The target was a calponin-homology (CH) domain-containing protein from Pancrustacea.

Target sequence: MCEESWRDCCAWLTRIGLITQEHRANSPTATVKDLAYNLRDGVQICRLLNLIQPNSLDLKDISQKPQMAQFLCLRNIRTFLQVCKNVFELKDTDLFQPSMLFDLSDFGKVLCTLSKLSSCPKAQRSNIP

Starting nanobody, numbered sequentially along its chain: EVQLVESGGGLVQAGDSLRLSCTASGRTISGSEVAWFRQAPGKEREFVSVIDLRKGNTDYADSVRGRFSISADSAKNTVYLQMNSLKPEDTAVYYCAVFDPSIDDPFLDLDELFHWGQGTQVTVSS

Predicted complex (target, then binder):
């Protein structure tokens, strides 16, 4: 169940240009952890928002190289969730809690949020696939 | 409950160096993340630097990268901020803060995610 959902997520992230086809998460031998570890520091999910809609957030407001410092990663993740709610109008029930990504305590909920984001009106208008 | 006491602030001239100390009591900080923030008059509190005392990882705001250095002495339960090449723009109250990772609500204010010290004034004259 989670296995197919995370590969659909990788396909979307590739189509929108966040990751390349050659990215480790796109390998035939990849597991969901390869995607999860790539997203864990919050940097890529914040960049994703600007790919969907330019200027959704200012990347100077996040930690670009948090080096897995917990606070900096959580700040990035918190920024992502705040913009998802305030700019992309996701409901609180669509959003994951920061620990679900940072601690990988419920990556399925993270995937659900990304799925909701991919189908929101702003993503559909800005994305031709 | 952790208590944090900053020290080492003062009045210095542009180009000078200053070292701030943050000593914790009530709890050891060796497994914690400790950050420095600063607040200039009329401005919001801003991130300066952080150290993850468990792993030793550090990070800095771009405005201080290369000039400031954060370090720790776990035996003394103390974190330091070495500030070199000080500029008038660095004038602020500097706060030490310990991150509370138990709070998972993404919409709480940043202030609610930390246990804060009282602050120490740094003034850099031109």
């Amino acid at each position: 169940m989670c296995e197919e959902s995370w590969r659909d997520c990788c396909a979307w992230l590739t189509r929108i240009g966040l990751i390349t086809q050659e990215h480790r998460a796109n390998s035939p031998t990849a597991t969901v952890k390869d995607l999860a570890y790539n997203l864990r520091d919050g940097v890529q999910i914040c960049r994703l928002l600007n790919l969907i809609q330019p200027n959704s957030l200012d990347l100077k407001d996040i930690s670009q190289k948090p080096q897995m410092a917990q606070f900096l990663c959580l700040r990035n993740i918190r920024t992502f969730l705040q913009v998802c709610k305030n700019v992309f109008e996701l409901k609180d029930t669509d959003l994951f809690q920061p620990s679900m990504l940072f601690d990988l305590s419920d990556f399925g909920k993270v995937l659900c949020t990304l799925s909701k984001l991919s189908s929101c009106p702003k993503a559909q208008r800005s994305n031709i696939p | 409950e952790v208590q944090l006491v900053e020290s080492g602030g003062g009045l210095v001239q542009a180009g000078d160096s200053l070292r701030l100390s943050c000593t914790a009591s009530g709890r050891t900080i060796s497994g914690s993340e400790v950050a420095w923030f600063r607040q200039a008059p009329g401005k919001e509190r801003e991130f300066v630097s952080v150290i993850d005392l468990r792993k030793g990882n550090t990070d800095y705001a771009d405005s201080v990268r290369g000039r400031f250095s954060i370090s720790a002495d776990s035996a003394k339960n103390t974190v330091y901020l070495q500030m070199n090449s000080l500029k008038p723009e660095d004038t602020a109250v500097y706060y030490c803060a310990v991150f509370d990772p138990s709070i998972d609500d993404p919409f709480l204010d940043l202030d609610e995610l930390f246990h804060w010290g009282q602050g120490t004034q740094v003034t850099v004259s031109s």

All structures and changes in binding described here were predicted by a computational model, not measured.

The first mutant, L113→F in CDR3, underperformed the starting design in silico. The leucine had rested against target R78, whereas with phenylalanine the binder could not be placed reliably. The ring may have been too bulky for the site, and the starting design remained the template.

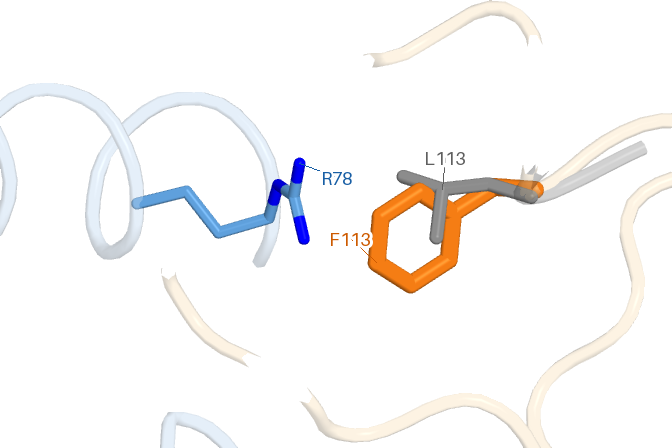
L113→F is shown beside target R78, with the old side chain in gray, the new one in orange and the target in blue. In every panel, a dashed line is a polar contact in that particular model; the text goes by what most predictions agree on, which may be fewer bonds.

L110→E, also in CDR3, outperformed the template. The leucine had made no lasting contact, but the glutamate lay against target F71 and formed a salt bridge with target R75. Pairing an acid with this basic helix residue probably explained the gain, and the mutant became the new template.

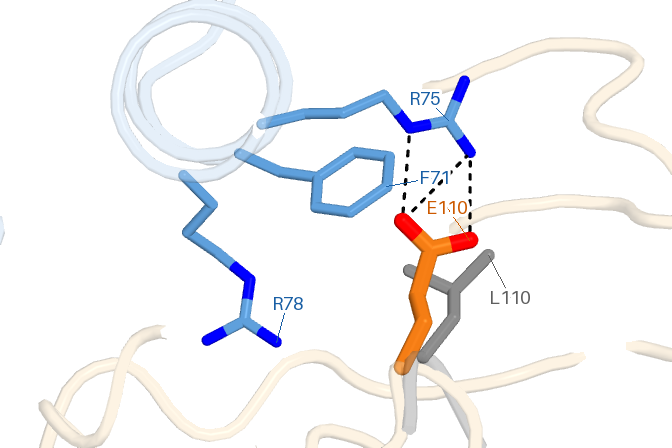
L110→E is shown with target F71, R75 and R78.

The CDR3 change P106→Y underperformed by a wide margin. Proline had fitted against target L81 and P98. Tyrosine kept the L81 contact and a backbone hydrogen bond to target Q82, and also reached target R78, L95 and D92. However, it left P98, and the neighboring binder residue F107 lost its hold on target L81, Q82 and L95. The larger side chain seemed to gain contacts at its neighbor's expense.

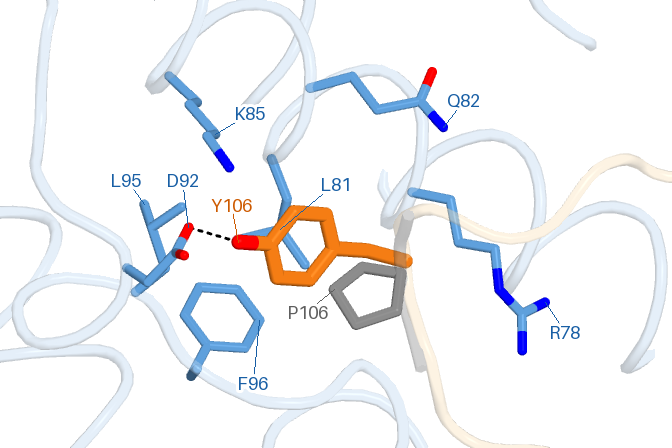
P106→Y is shown among target R78, L81, Q82, D92 and L95.

With N57→I in CDR2, predicted binding was essentially unchanged. Asparagine had only grazed target Q67, and isoleucine merely brushed the target loop at Q67, M68 and A69. Neither appeared to contribute much in this setting, and the template kept N57.

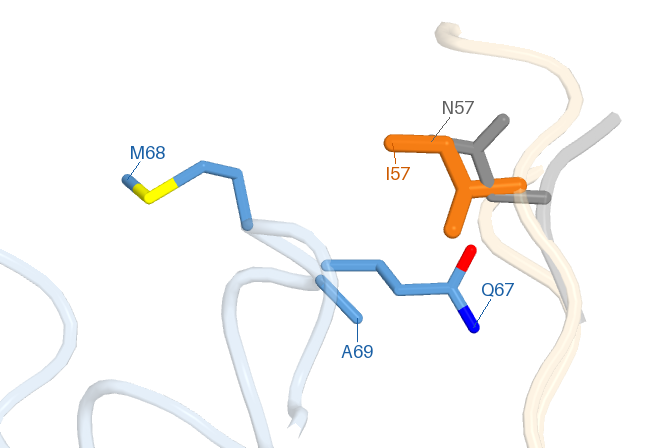
N57→I is shown beside target Q67, M68 and A69.

Reversing a CDR3 charge with E110→R gave a mutant that greatly underperformed in silico. The salt bridge to target R75 and this position's contact with target F71 both disappeared, although binder V50 now met F71. Arginine found no stable partner, plausibly because R75 repelled its positive charge.

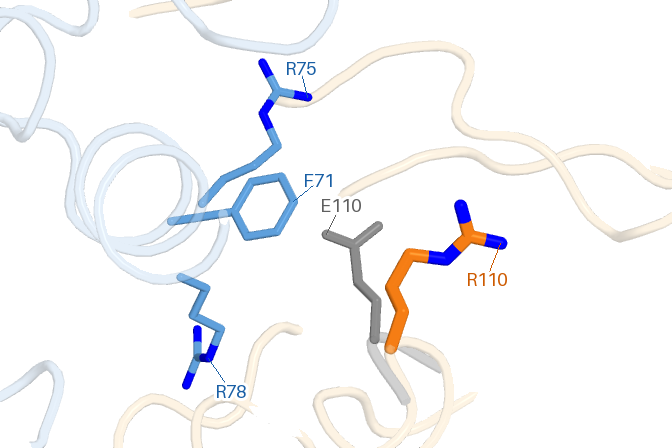
E110→R is shown with target F71, R75 and R78.

The CDR3 triple mutant F99→A/L108→N/L113→I also underperformed heavily. In the template, F99 had covered target F71 and L74, the L108 backbone had hydrogen-bonded to target R78, and L113 had leaned on that same arginine. The mutant yielded no dependable model of the complex. Removing an aromatic ring from a hydrophobic patch was a plausible cause, but the three effects could not be separated.

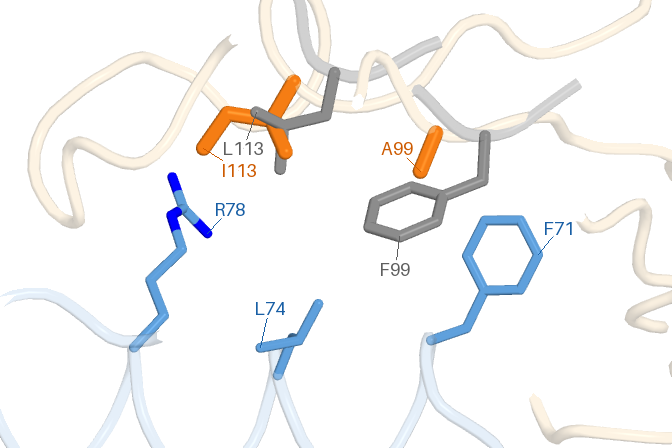
F99→A and L113→I are shown with target F71, L74 and R78.

D109→Y in CDR3 underperformed the template. The aspartate had only skimmed target R78, and the tyrosine made no consistent contact. Nearby, however, binder D105 and L108 lost their backbone hydrogen bonds to R78. This suggested that D109 helped to shape the loop, as a residue can do while scarcely touching the target.

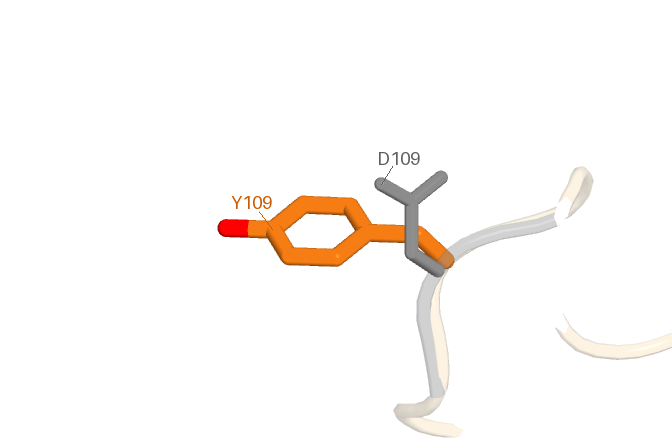
D109→Y is shown with no target residue near enough to be drawn.

Combining CDR2 and CDR3 changes, D59→Y/D104→V/P106→F underperformed severely. Binder position 59 stayed against target L72. Valine, whose side chain cannot form hydrogen bonds, exchanged the bonds of D104 to target S99 for contact with target L74, and F106 kept none of the proline's contacts. Binder D105 switched from target R78 to Q97 and S99, while binder F107 lost target L81 and Q82. CDR3 appeared to have slipped along the surface, although no single change could be blamed.

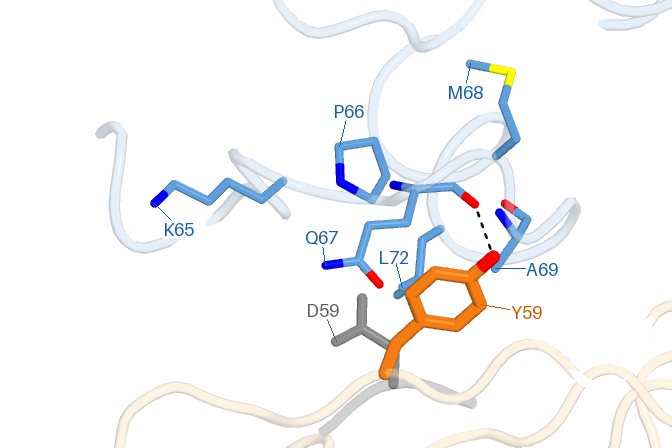
D59→Y is shown with target K65 through A69 and L72.

On its own, the CDR3 change D104→Y underperformed the template by a large margin. The aspartate had nestled against target S99, hydrogen-bonding to both its backbone and its side chain. With tyrosine, no convincing binding arrangement emerged. A short carboxylate probably suited this polar site in a way that a large ring could not.

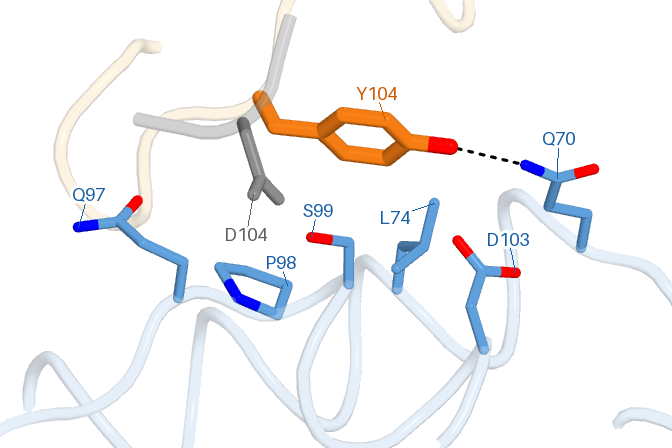
D104→Y is shown near target L74, Q97, P98 and S99.

Further along CDR3, F107→Q strongly underperformed in silico. The phenyl ring had lain among target L81, Q82, K85 and L95, whereas glutamine offered only a hydrogen bond to K85. That polar interaction was apparently a poor substitute for covering the leucines and the aliphatic stem of the lysine.

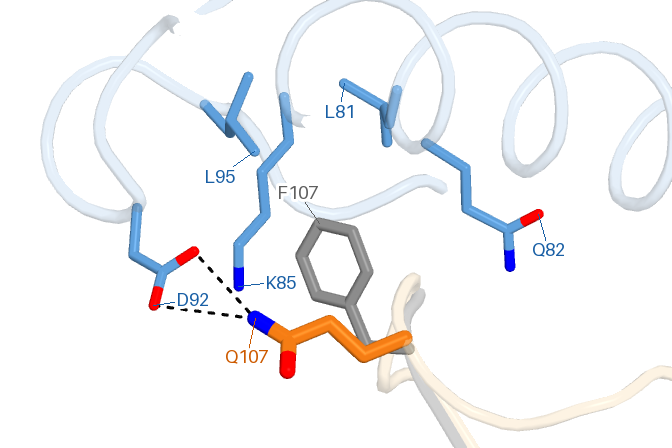
F107→Q is shown among target L81, Q82, K85, D92 and L95.

Another CDR3 combination, F99→Y/P106→R/L113→I, underperformed drastically. It altered the residues that had met target F71 and L74, L81 and P98, and R78, respectively, and the complex could no longer be modelled with confidence. A long, charged arginine may have been ill suited to the proline's nonpolar site, but this mutant did not isolate that effect.

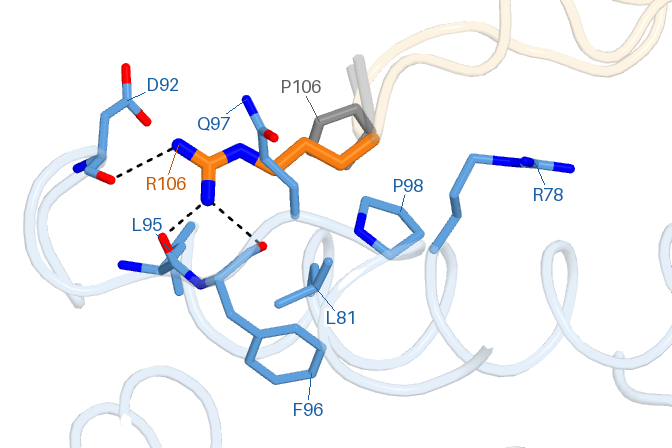
P106→R is shown with target R78, L81, D92 and L95 through P98.

The CDR2 mutant D59→F performed on a par with the template. Phenylalanine preserved the aspartate's contact with target L72 and extended to target Q67 and A69. The broader contact brought no predicted benefit, for reasons the structure did not reveal, and the change was not kept.

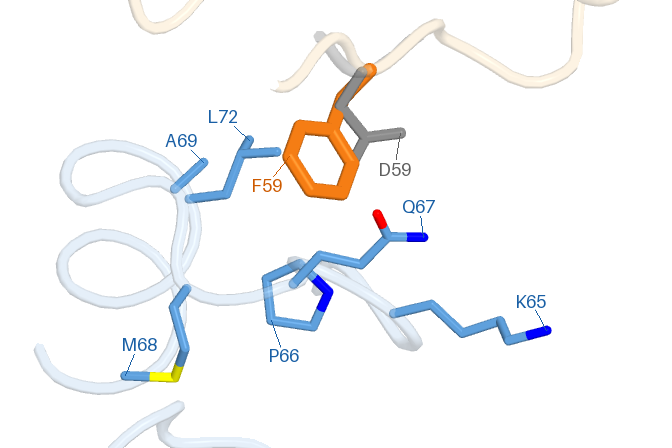
D59→F is shown with target K65 through A69 and L72.

In CDR3, L108→T outperformed the template in silico. Both residues hydrogen-bonded to target R78 through their backbone, so their contacts did not explain the gain. The smaller, β-branched threonine may have favored a suitable loop conformation. T108 joined E110 in the template.

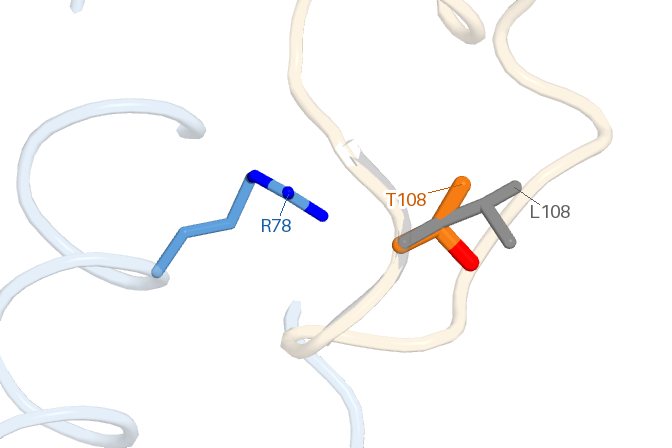
L108→T is shown beside target R78.

E33→N/D105→A/L113→Q, spanning CDR1 and CDR3, underperformed the new template by a wide margin. Yet each position kept its partners: N33 bonded to the backbone of target Q70 and F71, and A105 and Q113 still engaged target R78. Binder T108 lost its backbone bond to R78, while binder V50, N57 and I103 gained contacts. These shifts did not readily explain so large a loss. Removing two negative charges near a basic target helix may have contributed.

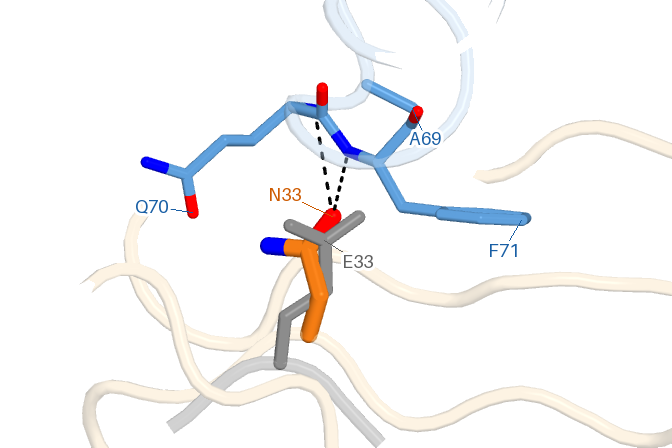
E33→N is shown with target A69, Q70 and F71.

The CDR3 mutant E110→T underperformed. Threonine retained neither the salt bridge to target R75 nor the contact with target F71. CDR2 gained contacts, but binder F37, F47 and F99 lost theirs with target F71, L72 and Q70, respectively. Glutamate had now outperformed leucine, arginine and threonine here, supporting the inference that its negative charge mattered.

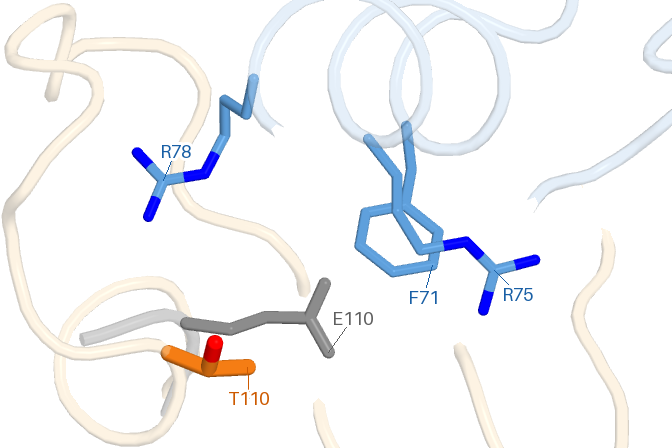
E110→T is shown with target F71, R75 and R78.

With E33→L/F99→I/P106→S in CDR1 and CDR3, the binder greatly underperformed the template. No trustworthy complex was obtained. Leucine could not have reproduced the hydrogen bonds from E33 to the backbone of target Q70 and F71. The other changes removed the rings that had met target Q70, F71 and L74 (binder F99) and target L81 and P98 (binder P106). Any of these losses could have contributed.

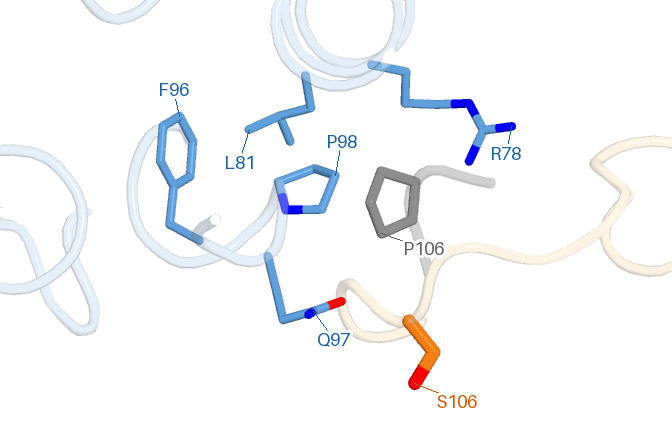
P106→S is shown laid onto the template's pose, near target R78, L81 and F96 through P98.

The CDR2 triple mutant R54→E/N57→I/D59→P outperformed the template in silico. R54 had only grazed target Q70, and E54 had no regular partner. I57 settled against target Q67 and A69, where N57 had made no persistent contact. P59 kept the aspartate's contact with target L72 and traded target Q67 for A69. Better nonpolar packing along this loop was a reasonable explanation, but no one change could be credited, particularly as N57→I alone had been neutral in an earlier template. All three were retained.

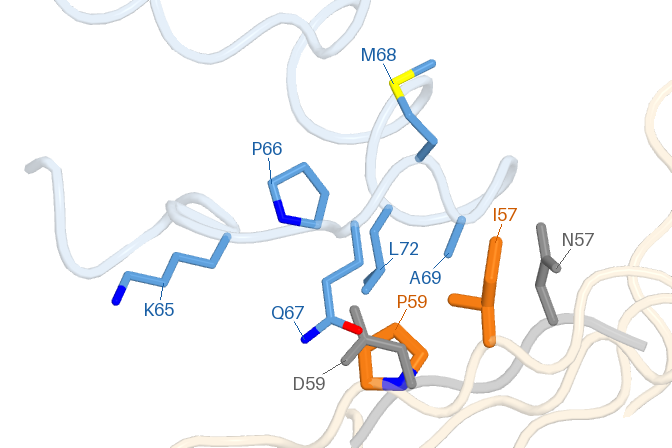
N57→I and D59→P are shown with target K65 through A69 and L72.

The best design thus carried R54→E/N57→I/D59→P/L108→T/L110→E. It far outperformed the starting nanobody in silico, and its interface was predicted with confidence.

Final sequence: EVQLVESGGGLVQAGDSLRLSCTASGRTISGSEVAWFRQAPGKEREFVSVIDLEKGITPYADSVRGRFSISADSAKNTVYLQMNSLKPEDTAVYYCAVFDPSIDDPFTDEDELFHWGQGTQVTVSS

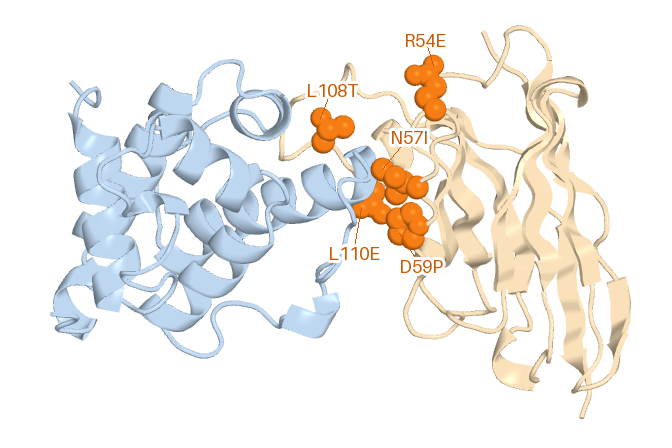
The whole final complex is shown with the target in pale blue, the binder in pale orange and the changed side chains as orange spheres.

The predictions favored a binder that surrounded target F71, L72 and L74 with hydrophobic side chains, supplied by framework F37 and F47, CDR2 V50, and CDR3 F99 and F114. A second patch, around target L81, L95 and P98, was best served by a compact proline at binder position 106 and an aromatic ring at 107. Acidic binder residues provided the polar anchors: E33 for the backbone of target Q70 and F71, D104 for target S99, and E110 for target R75. Target R78 was held by the backbone of binder D105 and T108 and by the side chain of L113. Single changes supported the choices at binder positions 104, 106 through 110 and 113, whereas the case for the others rested on contacts or combined changes.

CDR2 was the more tolerant region, and I57 and P59, introduced together with E54, suited the target surface from Q67 to L72. The predictions disfavored aromatic replacements at binder positions 104, 106, 109 and 113, a polar substitute for F107, and loss of the acid at 110, above all its replacement by a positive charge.